# A helical minibinder against ribosomal protein uS17

The target was bacterial small ribosomal subunit protein uS17: MTTATEQSESSKARNPLRGNKTGTVVTDNRDKSIVVAIDFQFRHAKYGKLLRRTTKLHVHDENNEARTGDKVEIANCRPISKTKSWRLVKITVQAPQD

The starting design was an 80-residue minibinder: GPEDEEEALFRRFMRYMDAMLRVVERWKREHPGSEDANLAQMALVDAMATGDAREILRRFERIIERYGLREAFEAALAAQ

Predicted starting complex, target first:
Amino acid sequence: MTTATEQSESSKARNPLRGNKTGTVVTDNRDKSIVVAIDFQFRHAKYGKLLRRTTKLHVHDENNEARTGDKVEIANCRPISKTKSWRLVKITVQAPQD
Amino acid sequence: GPEDEEEALFRRFMRYMDAMLRVVERWKREHPGSEDANLAQMALVDAMATGDAREILRRFERIIERYGLREAFEAALAAQ
């Protein structure tokens, strides 16, 4: 039962923080594609001040569940299509909706 | 002194990061749907997420080599 052994090892090594990024949805295309803004923080070497940079990622949203303004968690994955190498893991904070 | 050298190294790291962000963002904007631009952006984000300046710079060099971005990167770096 090689499959069970491989899954067991994978489950044992699971760390929800490894490889995952958080960001805010800035565009939802309703075709399983969203754009997520990711912020990075870097501590200044000498004074410890935080410096920030932002980049936007095209993310696969298999079920079209994310909306503009949502805070989301995304993960690096094998390319699902030639245009996306990130996938939606979950919505962490839903944007206010009327 | 050594403290001044560490400050200079950190400023160079930030300049390199800003240049890489500009290069990849421009590439994605000018060639929407490019597989290579998407892969380069993925690698850039993975590098930045490590949070370690030396590792980030090492990965930036690999991205530049893999995708042939040397000329664009040097131009973006010089434009700062």
């Amino acid at each position: 039962m090689t499959t069970a052994t491989e899954q067991s090892e994978s489950s044992k090594a699971r760390n929800p923080l490894r490889g995952n990024k958080t960001g805010t949805v800035v565009t939802d295309n309703r075709d399983k594609s969203i754009v997520v803004a990711i912020d990075f923080q870097f501590r200044h070497a000498k004074y410890g001040k935080l410096l920030r940079r932002t980049t936007k990622l095209h993310v696969h949203d298999e079920n079209n569940e994310a909306r503009t303004g949502d805070k989301v968690e995304i993960a690096n994955c094998r390319p699902i299509s030639k245009t996306k190498s990130w996938r939606l893991v979950k919505i962490t904070v839903q944007a206010p909706q009327d | 002194g050594p403290e001044d050298e560490e400050e200079a190294l950190f400023r160079r790291f930030m300049r390199y990061m800003d240049a890489m962000l500009r290069v990849v963002e421009r590439w994605k904007r000018e060639h929407p749907g490019s597989e290579d631009a998407n892969l380069a952006q993925m690698a850039l984000v993975d590098a930045m997420a490590t949070g370690d300046a030396r590792e980030i710079l090492r990965r930036f060099e690999r991205i530049i080599e893999r995708y042939g971005l040397r000329e664009a990167f040097e131009a973006a770096l010089a434009a700062q």

The site lay mostly on the target's strands. Along binder helix 1, F10, F13, M14, M17 and L21 covered target F42, H44, L51 and R53, and binder D18 formed a salt bridge with that arginine. On helix 2, Q41, M42, V45 and M48 met a patch around target F40, L57 and W86, while binder D46 paired with target K21. Helix 3 placed I56 against target F42.

Every structure and binding outcome described here came from computation, not from experiment. Each step was made on the working design, the best one up to that point, and compared with it.

## The rim and the patch around target W86

Upon K28H, the complex was predicted to form about as readily as before. Binder K28, on helix 1, had only grazed target H58, and the histidine found no lasting partner, so there was probably little to lose. The starting sequence remained the working design.

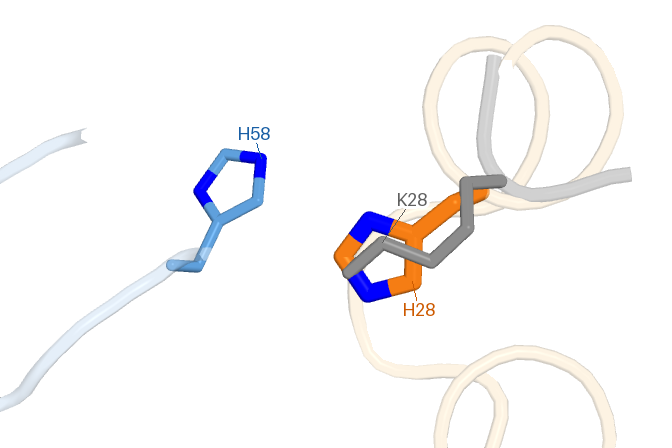
Binder K28H beside target H58, with the old side chain in gray, the new one in orange and the target residue in blue. These views use one predicted model apiece and draw its polar contacts as dashes; some don't hold up in repeat predictions, and the text doesn't count them.

Within the binder, E7D, D18V and M42G together left predicted affinity about the same, and were not kept. Position 7 stayed loosely near target H44, valine gave up the salt bridge to target R53, and glycine lost most of the methionine's contact with target N76 and W86. Neither that bridge nor that packing seemed essential here.

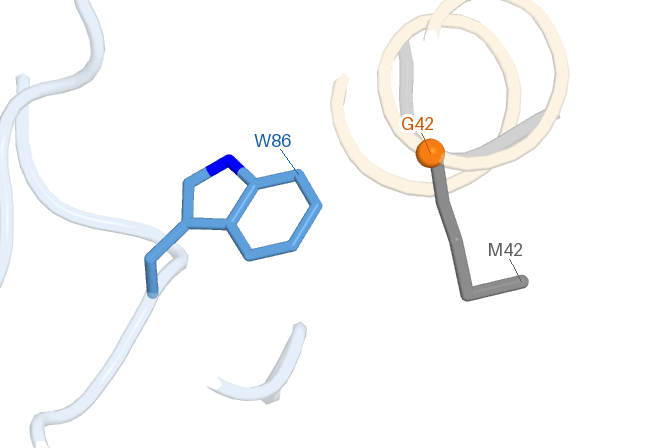
Binder M42G near target W86, with the old binder laid onto the new pose.

With M42F, modelled binding held steady. The binder's new ring lay against target N76 and W86 and also reached S85, while the pose shifted. Extra bulk apparently fitted without paying off, and the working design kept its methionine.

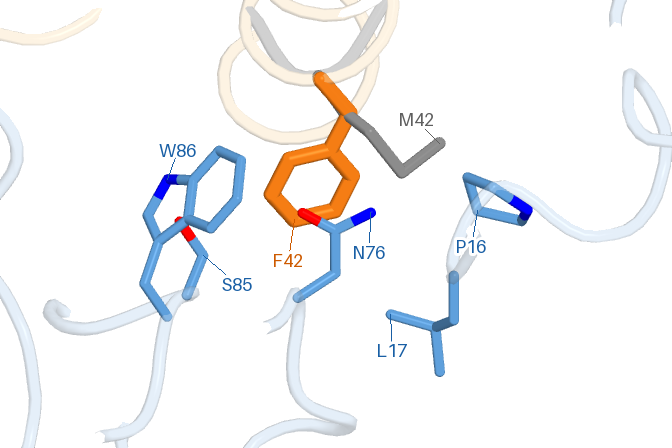
Binder M42F near target N76, S85 and W86, with the old binder laid onto the new pose.

Upon E35R, L39Y, V45S and I56V, the complex was predicted to form far less readily, and the set was dropped. The variant could not be placed reliably on the target. Binder E35 and L39 had made no stable contacts, whereas I56 had touched target F42 and V45 had nestled among target K21, F40, L57 and W86. A small polar serine in that largely nonpolar patch was a likely culprit, though this step did not isolate it.

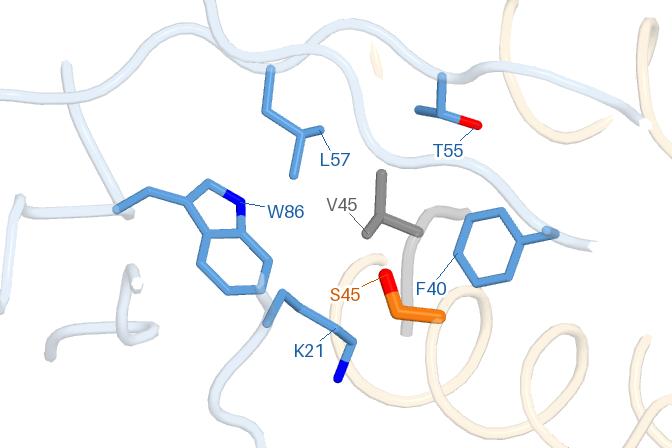
Binder V45S among target K21, F40, L57 and W86.

The V45D mutation alone sharply decreased the binder's computed affinity, again leaving no trustworthy bound arrangement. Burying a carboxylate means stripping away its water, and the target's aromatic and aliphatic side chains probably offered little in return. Valine stayed.

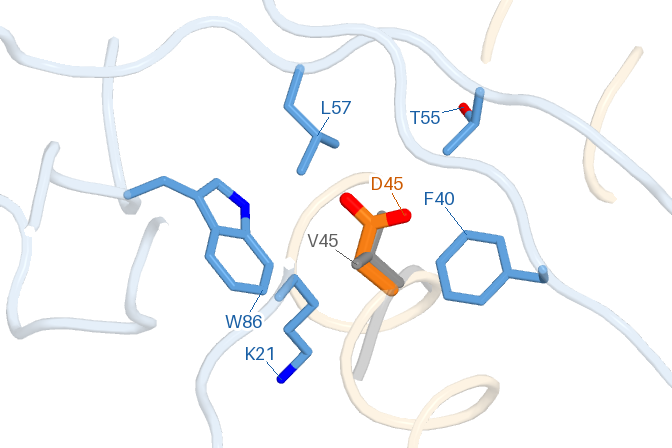
Binder V45D with target K21, F40, L57 and W86.

## Helix 3 and the surroundings of target F40 and L57

With A53P, predicted binding improved, and the variant became the working design. Neither residue at this helix 3 position touched the target consistently, and binder M48 lost its contact with target F42, so the contacts did not explain the gain. Proline restricts the backbone and may have steadied the start of the helix.

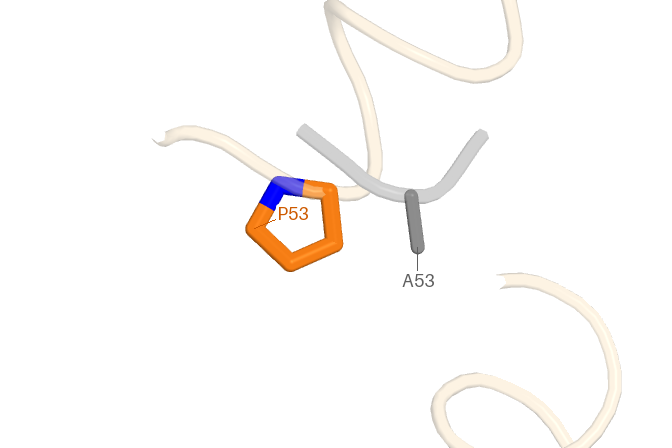
Binder A53P, with no target residue close enough to be drawn.

Upon D18N, L21F, K28T and M48Q, the modelled complex formed far less readily, and none was kept. No dependable pose emerged. The set removed the charge that paired with target R53, put a polar amide where methionine had rested on target F40, and altered the lightly engaged binder positions 21 and 28. Since D18V had been tolerated earlier, the lost salt bridge alone seemed an unlikely explanation.

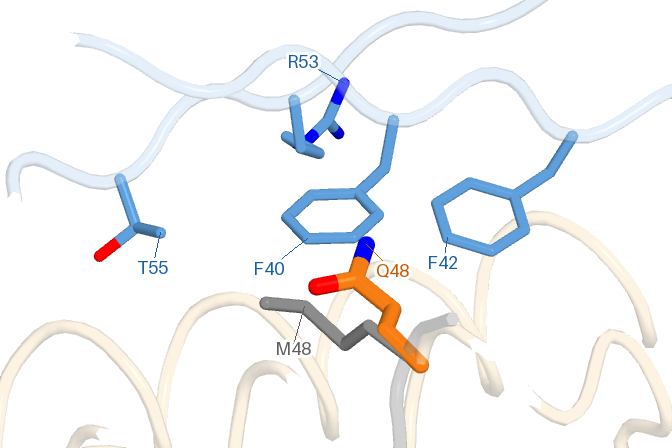
Binder M48Q with target F40, F42, R53 and T55.

Within the binder, Q41D decreased the expected affinity and was discarded. The helix 2 glutamine had leaned on target L57, whereas the aspartate hydrogen-bonded to target W86. That bond presumably did not repay the lost packing and the cost of a charge beside a nonpolar surface.

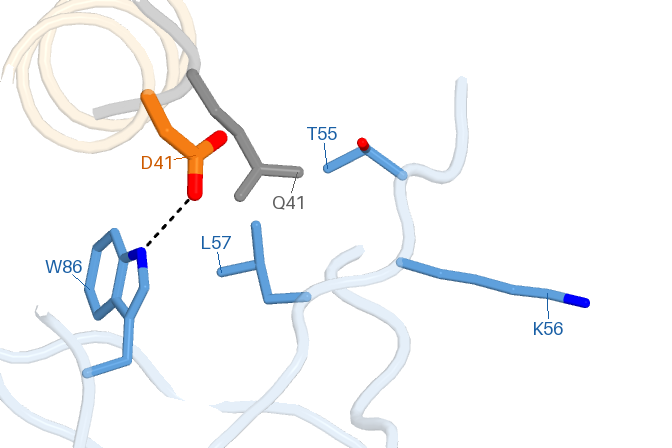
Binder Q41D near target K56, L57 and W86.

## The target's loops

With N38H, computed binding held steady. The asparagine on helix 2 had brushed target T83 and S85, while histidine packed against S85 and hydrogen-bonded to it and to the backbone of target C77. These richer contacts brought no clear benefit, perhaps because exposed polar groups bond just as well to water. The working design was unchanged.

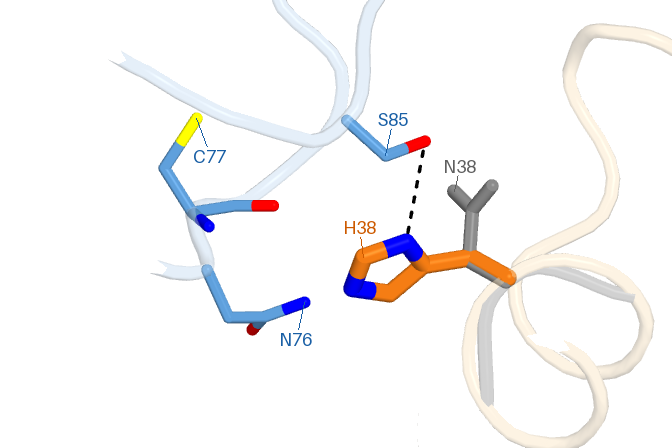
Binder N38H near target N76, C77 and S85, with the old binder laid onto the new pose.

Upon E7H, K28S and G33Q, the complex was expected to form less readily, and the mutations were set aside. In the working design, binder E7 had formed a salt bridge with target K46 and both packed against and hydrogen-bonded to target Y47. Histidine merely skimmed target H44. This loss was the most plausible cause, as binder positions 28 and 33 had made only glancing contact with target T83 and K82, respectively.

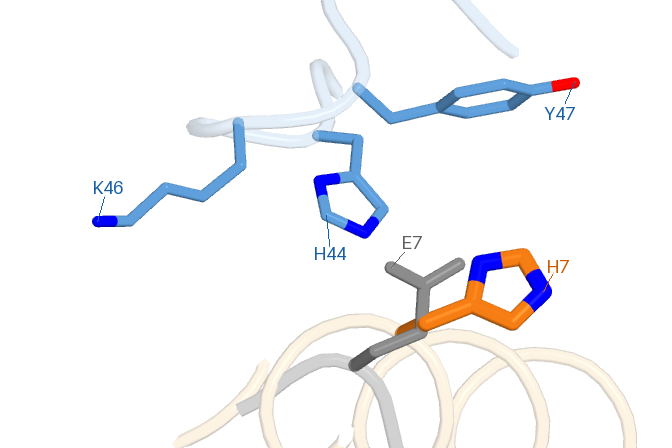
Binder E7H beside target H44, K46 and Y47.

## The strand face, from target L51 to K21

Together, F13L, M14G and M42A increased the binder's predicted affinity, and all were carried forward. Binder L13 kept the contact with target F42 and added L51, from which position 14 largely withdrew. Binder A42 lay only lightly against target N76 and W86. Elsewhere, binder F10 reached target F42 and binder E7 gained a salt bridge with target K49. Smaller side chains may have let the helices settle more favorably, but no single mutation could be credited.

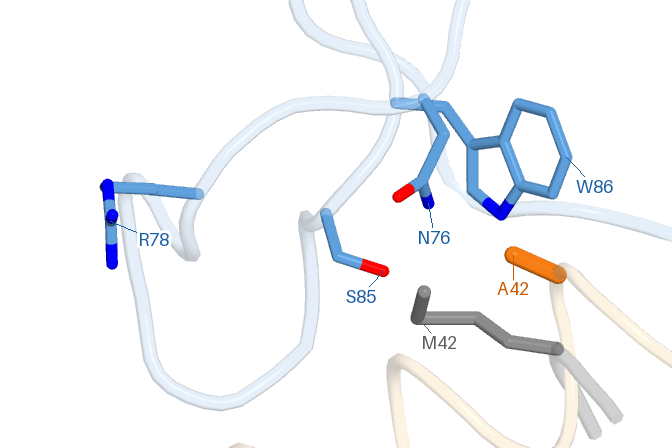
Binder M42A near target N76, S85 and W86.

With D46K, modelled binding weakened, so aspartate was retained. The salt bridge to target K21 gave way to a faint contact with target N76, and binder Q41 lost a hydrogen bond it had been making to target W86. A positive charge probably suited a position facing lysine poorly.

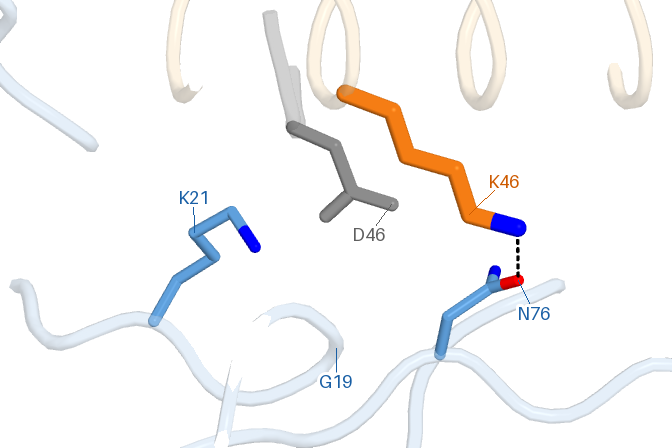
Binder D46K near target G19, K21 and N76.

## The target's T83 loop and the aromatic pair F40 and F42

Upon K28V, N38H, I56T and E71R, the complex was predicted to form more readily, and this became the working design. Binder H38 lay against target T83 as well as S85, T56 preserved the contact with target F42, and binder V28 and R71 had no regular partners. Binder V45 and A49 gained packing against target F40, as did binder P53 against target F42, although binder G33 lost a backbone hydrogen bond to target K82. N38H alone had been neutral earlier, so the gain may have depended on the other mutations or on the changed background.

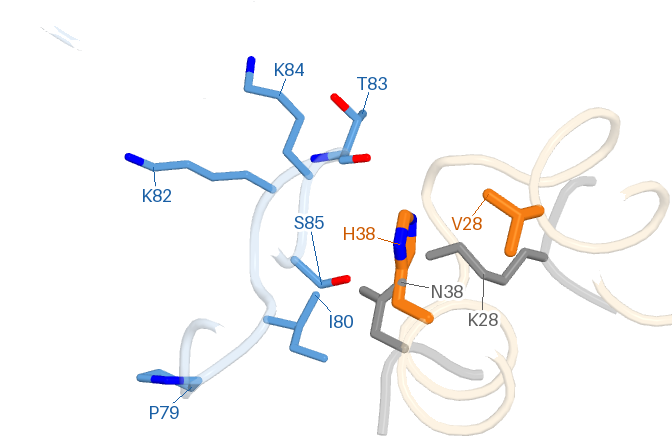
Binder N38H and K28V near target K82, T83, K84 and S85.

Within the binder, L21Q, H38R, M48Y and P53L greatly decreased computed affinity and were rejected. Binder Q21 and R38 hydrogen-bonded to the backbones of target T54 and T83, respectively, and Y48 still met target F40. However, binder L53 scarcely reached target F42, binder A49 left target F40, and binder E25 lost its hydrogen bond to target T55. Poorer coverage of the aromatic pair, or the loss of proline's rigidity, may have outweighed the new bonds.

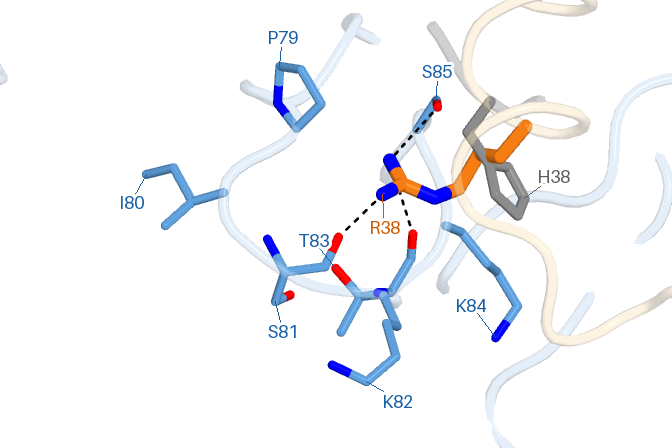
Binder H38R near target K82, T83, K84 and S85.

With G14M, H38N, A42N and R54E, predicted binding weakened greatly, and the working design stood. Methionine regained target L51 and binder N42 hydrogen-bonded to target N76 and W86, while binder N38 held target T83 and S85 only loosely. Position 54 reversed its charge without engaging the target. Restoring bulk at 14 and 42 may have undone the earlier fit, but the contacts did not account for so large a drop.

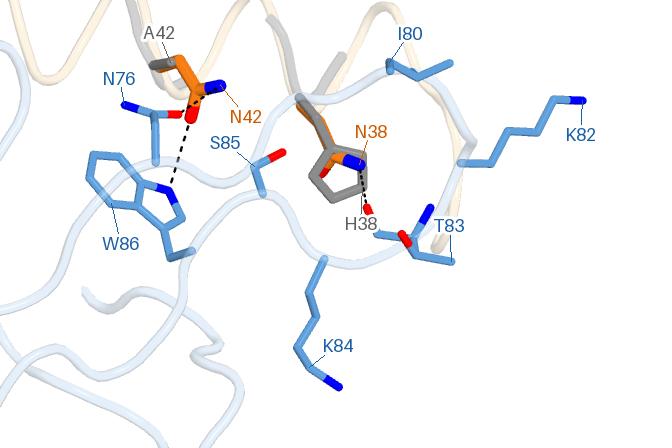
Binder H38N and A42N near target N76, T83, S85 and W86.

## Helix 1 and the edge around target H44

Upon E6P, F10T and M17I, the modelled complex formed about as readily as before. Proline traded contacts with target H44 and A45 for Y47. Threonine kept only target L51 from the phenylalanine's broad footprint, and isoleucine held target F42 and R53 but not L51. New contacts, including a backbone hydrogen bond between binder G51 and target R43, may have compensated. The set was not adopted.

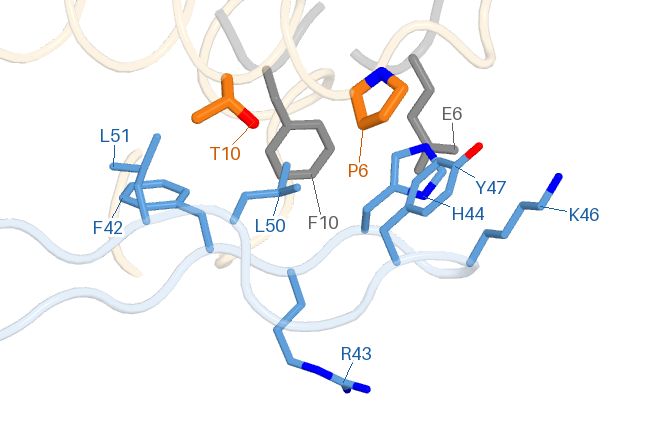
Binder F10T and E6P near target F42, H44, Y47 and L51.

Together, E6K, D18N, L39H and D46N decreased the binder's expected affinity and were not kept. Binder K6 still lay on target H44 but brought a positive charge close to target K46. The asparagines reduced the salt bridges with target R53 and K21 to hydrogen bonds, binder H39 found no partner, and binder A49 slipped off target F40. Removing several acids opposite a basic surface was the likely problem.

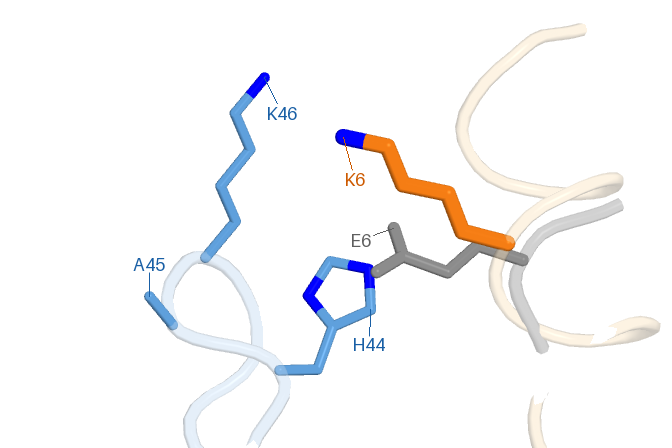
Binder E6K beside target H44, A45 and K46.

With E3T, L13M, P32L and G51M, computed binding weakened, and the working design was retained. Binder T3 moved onto target K46 and Y47, but M13 kept only target F42 and lost L51. In the binder's loops, position 32 switched from target T83 to K82, while position 51 remained marginal. Binder A49 again lost target F40. Reduced nonpolar packing may have been responsible, though the mutations were not separated.

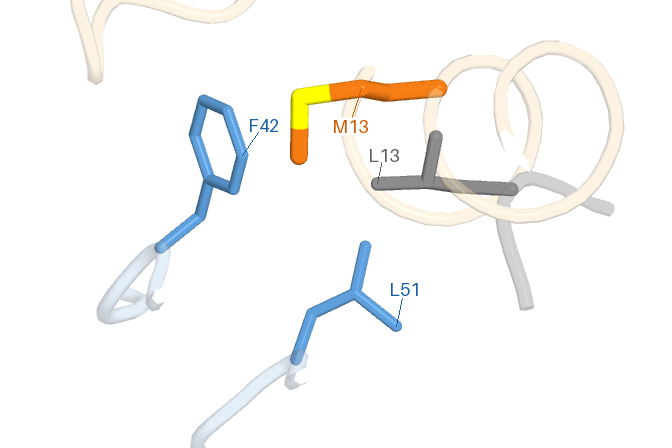
Binder L13M beside target F42 and L51.

Upon F10Y, the complex was predicted to form about as readily, so phenylalanine stayed. Tyrosine covered the same target residues, F42, R43, H44 and L51, and added a hydrogen bond to the R43 backbone. The shared ring probably did the useful work.

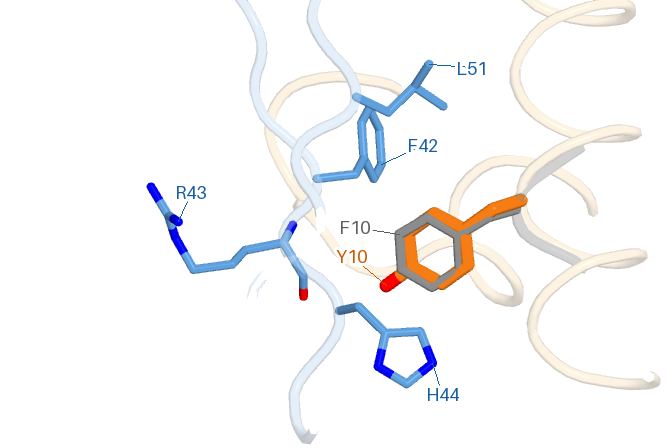
Binder F10Y among target F42, R43, H44 and L51.

## The whole interface

The best design carried F13L, M14G, K28V, N38H, M42A, A53P, I56T and E71R. Its interface was modelled with confidence, and its predicted binding was far better than that of the starting design.

Its sequence was: GPEDEEEALFRRLGRYMDAMLRVVERWVREHPGSEDAHLAQAALVDAMATGDPRETLRRFERIIERYGLRRAFEAALAAQ

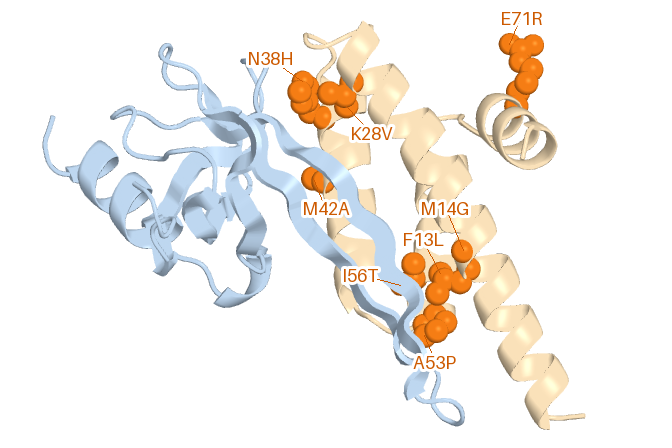
The final complex, with the target in pale blue, the binder in pale orange and side chains that differ from the start as orange spheres.

The predictions favored a nonpolar binder face laid across the target's strands. The clearest requirement was at binder position 45, where a compact hydrophobic valine sat among target K21, F40, L57 and W86. Around it, binder Q41 met target L57, and binder M48 and A49 met target F40. Binder F10, L13 and M17 covered target F42 and L51, with tyrosine serving equally at 10. Proline was favored over alanine at binder 53 and, with T56, ended up against target F42. Small residues at binder 14 and 42 and histidine at 38 were favored only as parts of combinations.

Around that face, the predictions favored acids opposite the target's basic residues: most clearly binder D46 against target K21, and less certainly binder D18 against target R53 and the glutamates at 6 and 7 near the target's K46 loop. They argued against aspartate at binder 41 or 45, lysine at 46, and probably any polar residue at 45. Added hydrogen bonds did not reliably improve predicted binding, and were a poor trade wherever they came at the expense of nonpolar packing or salt bridges.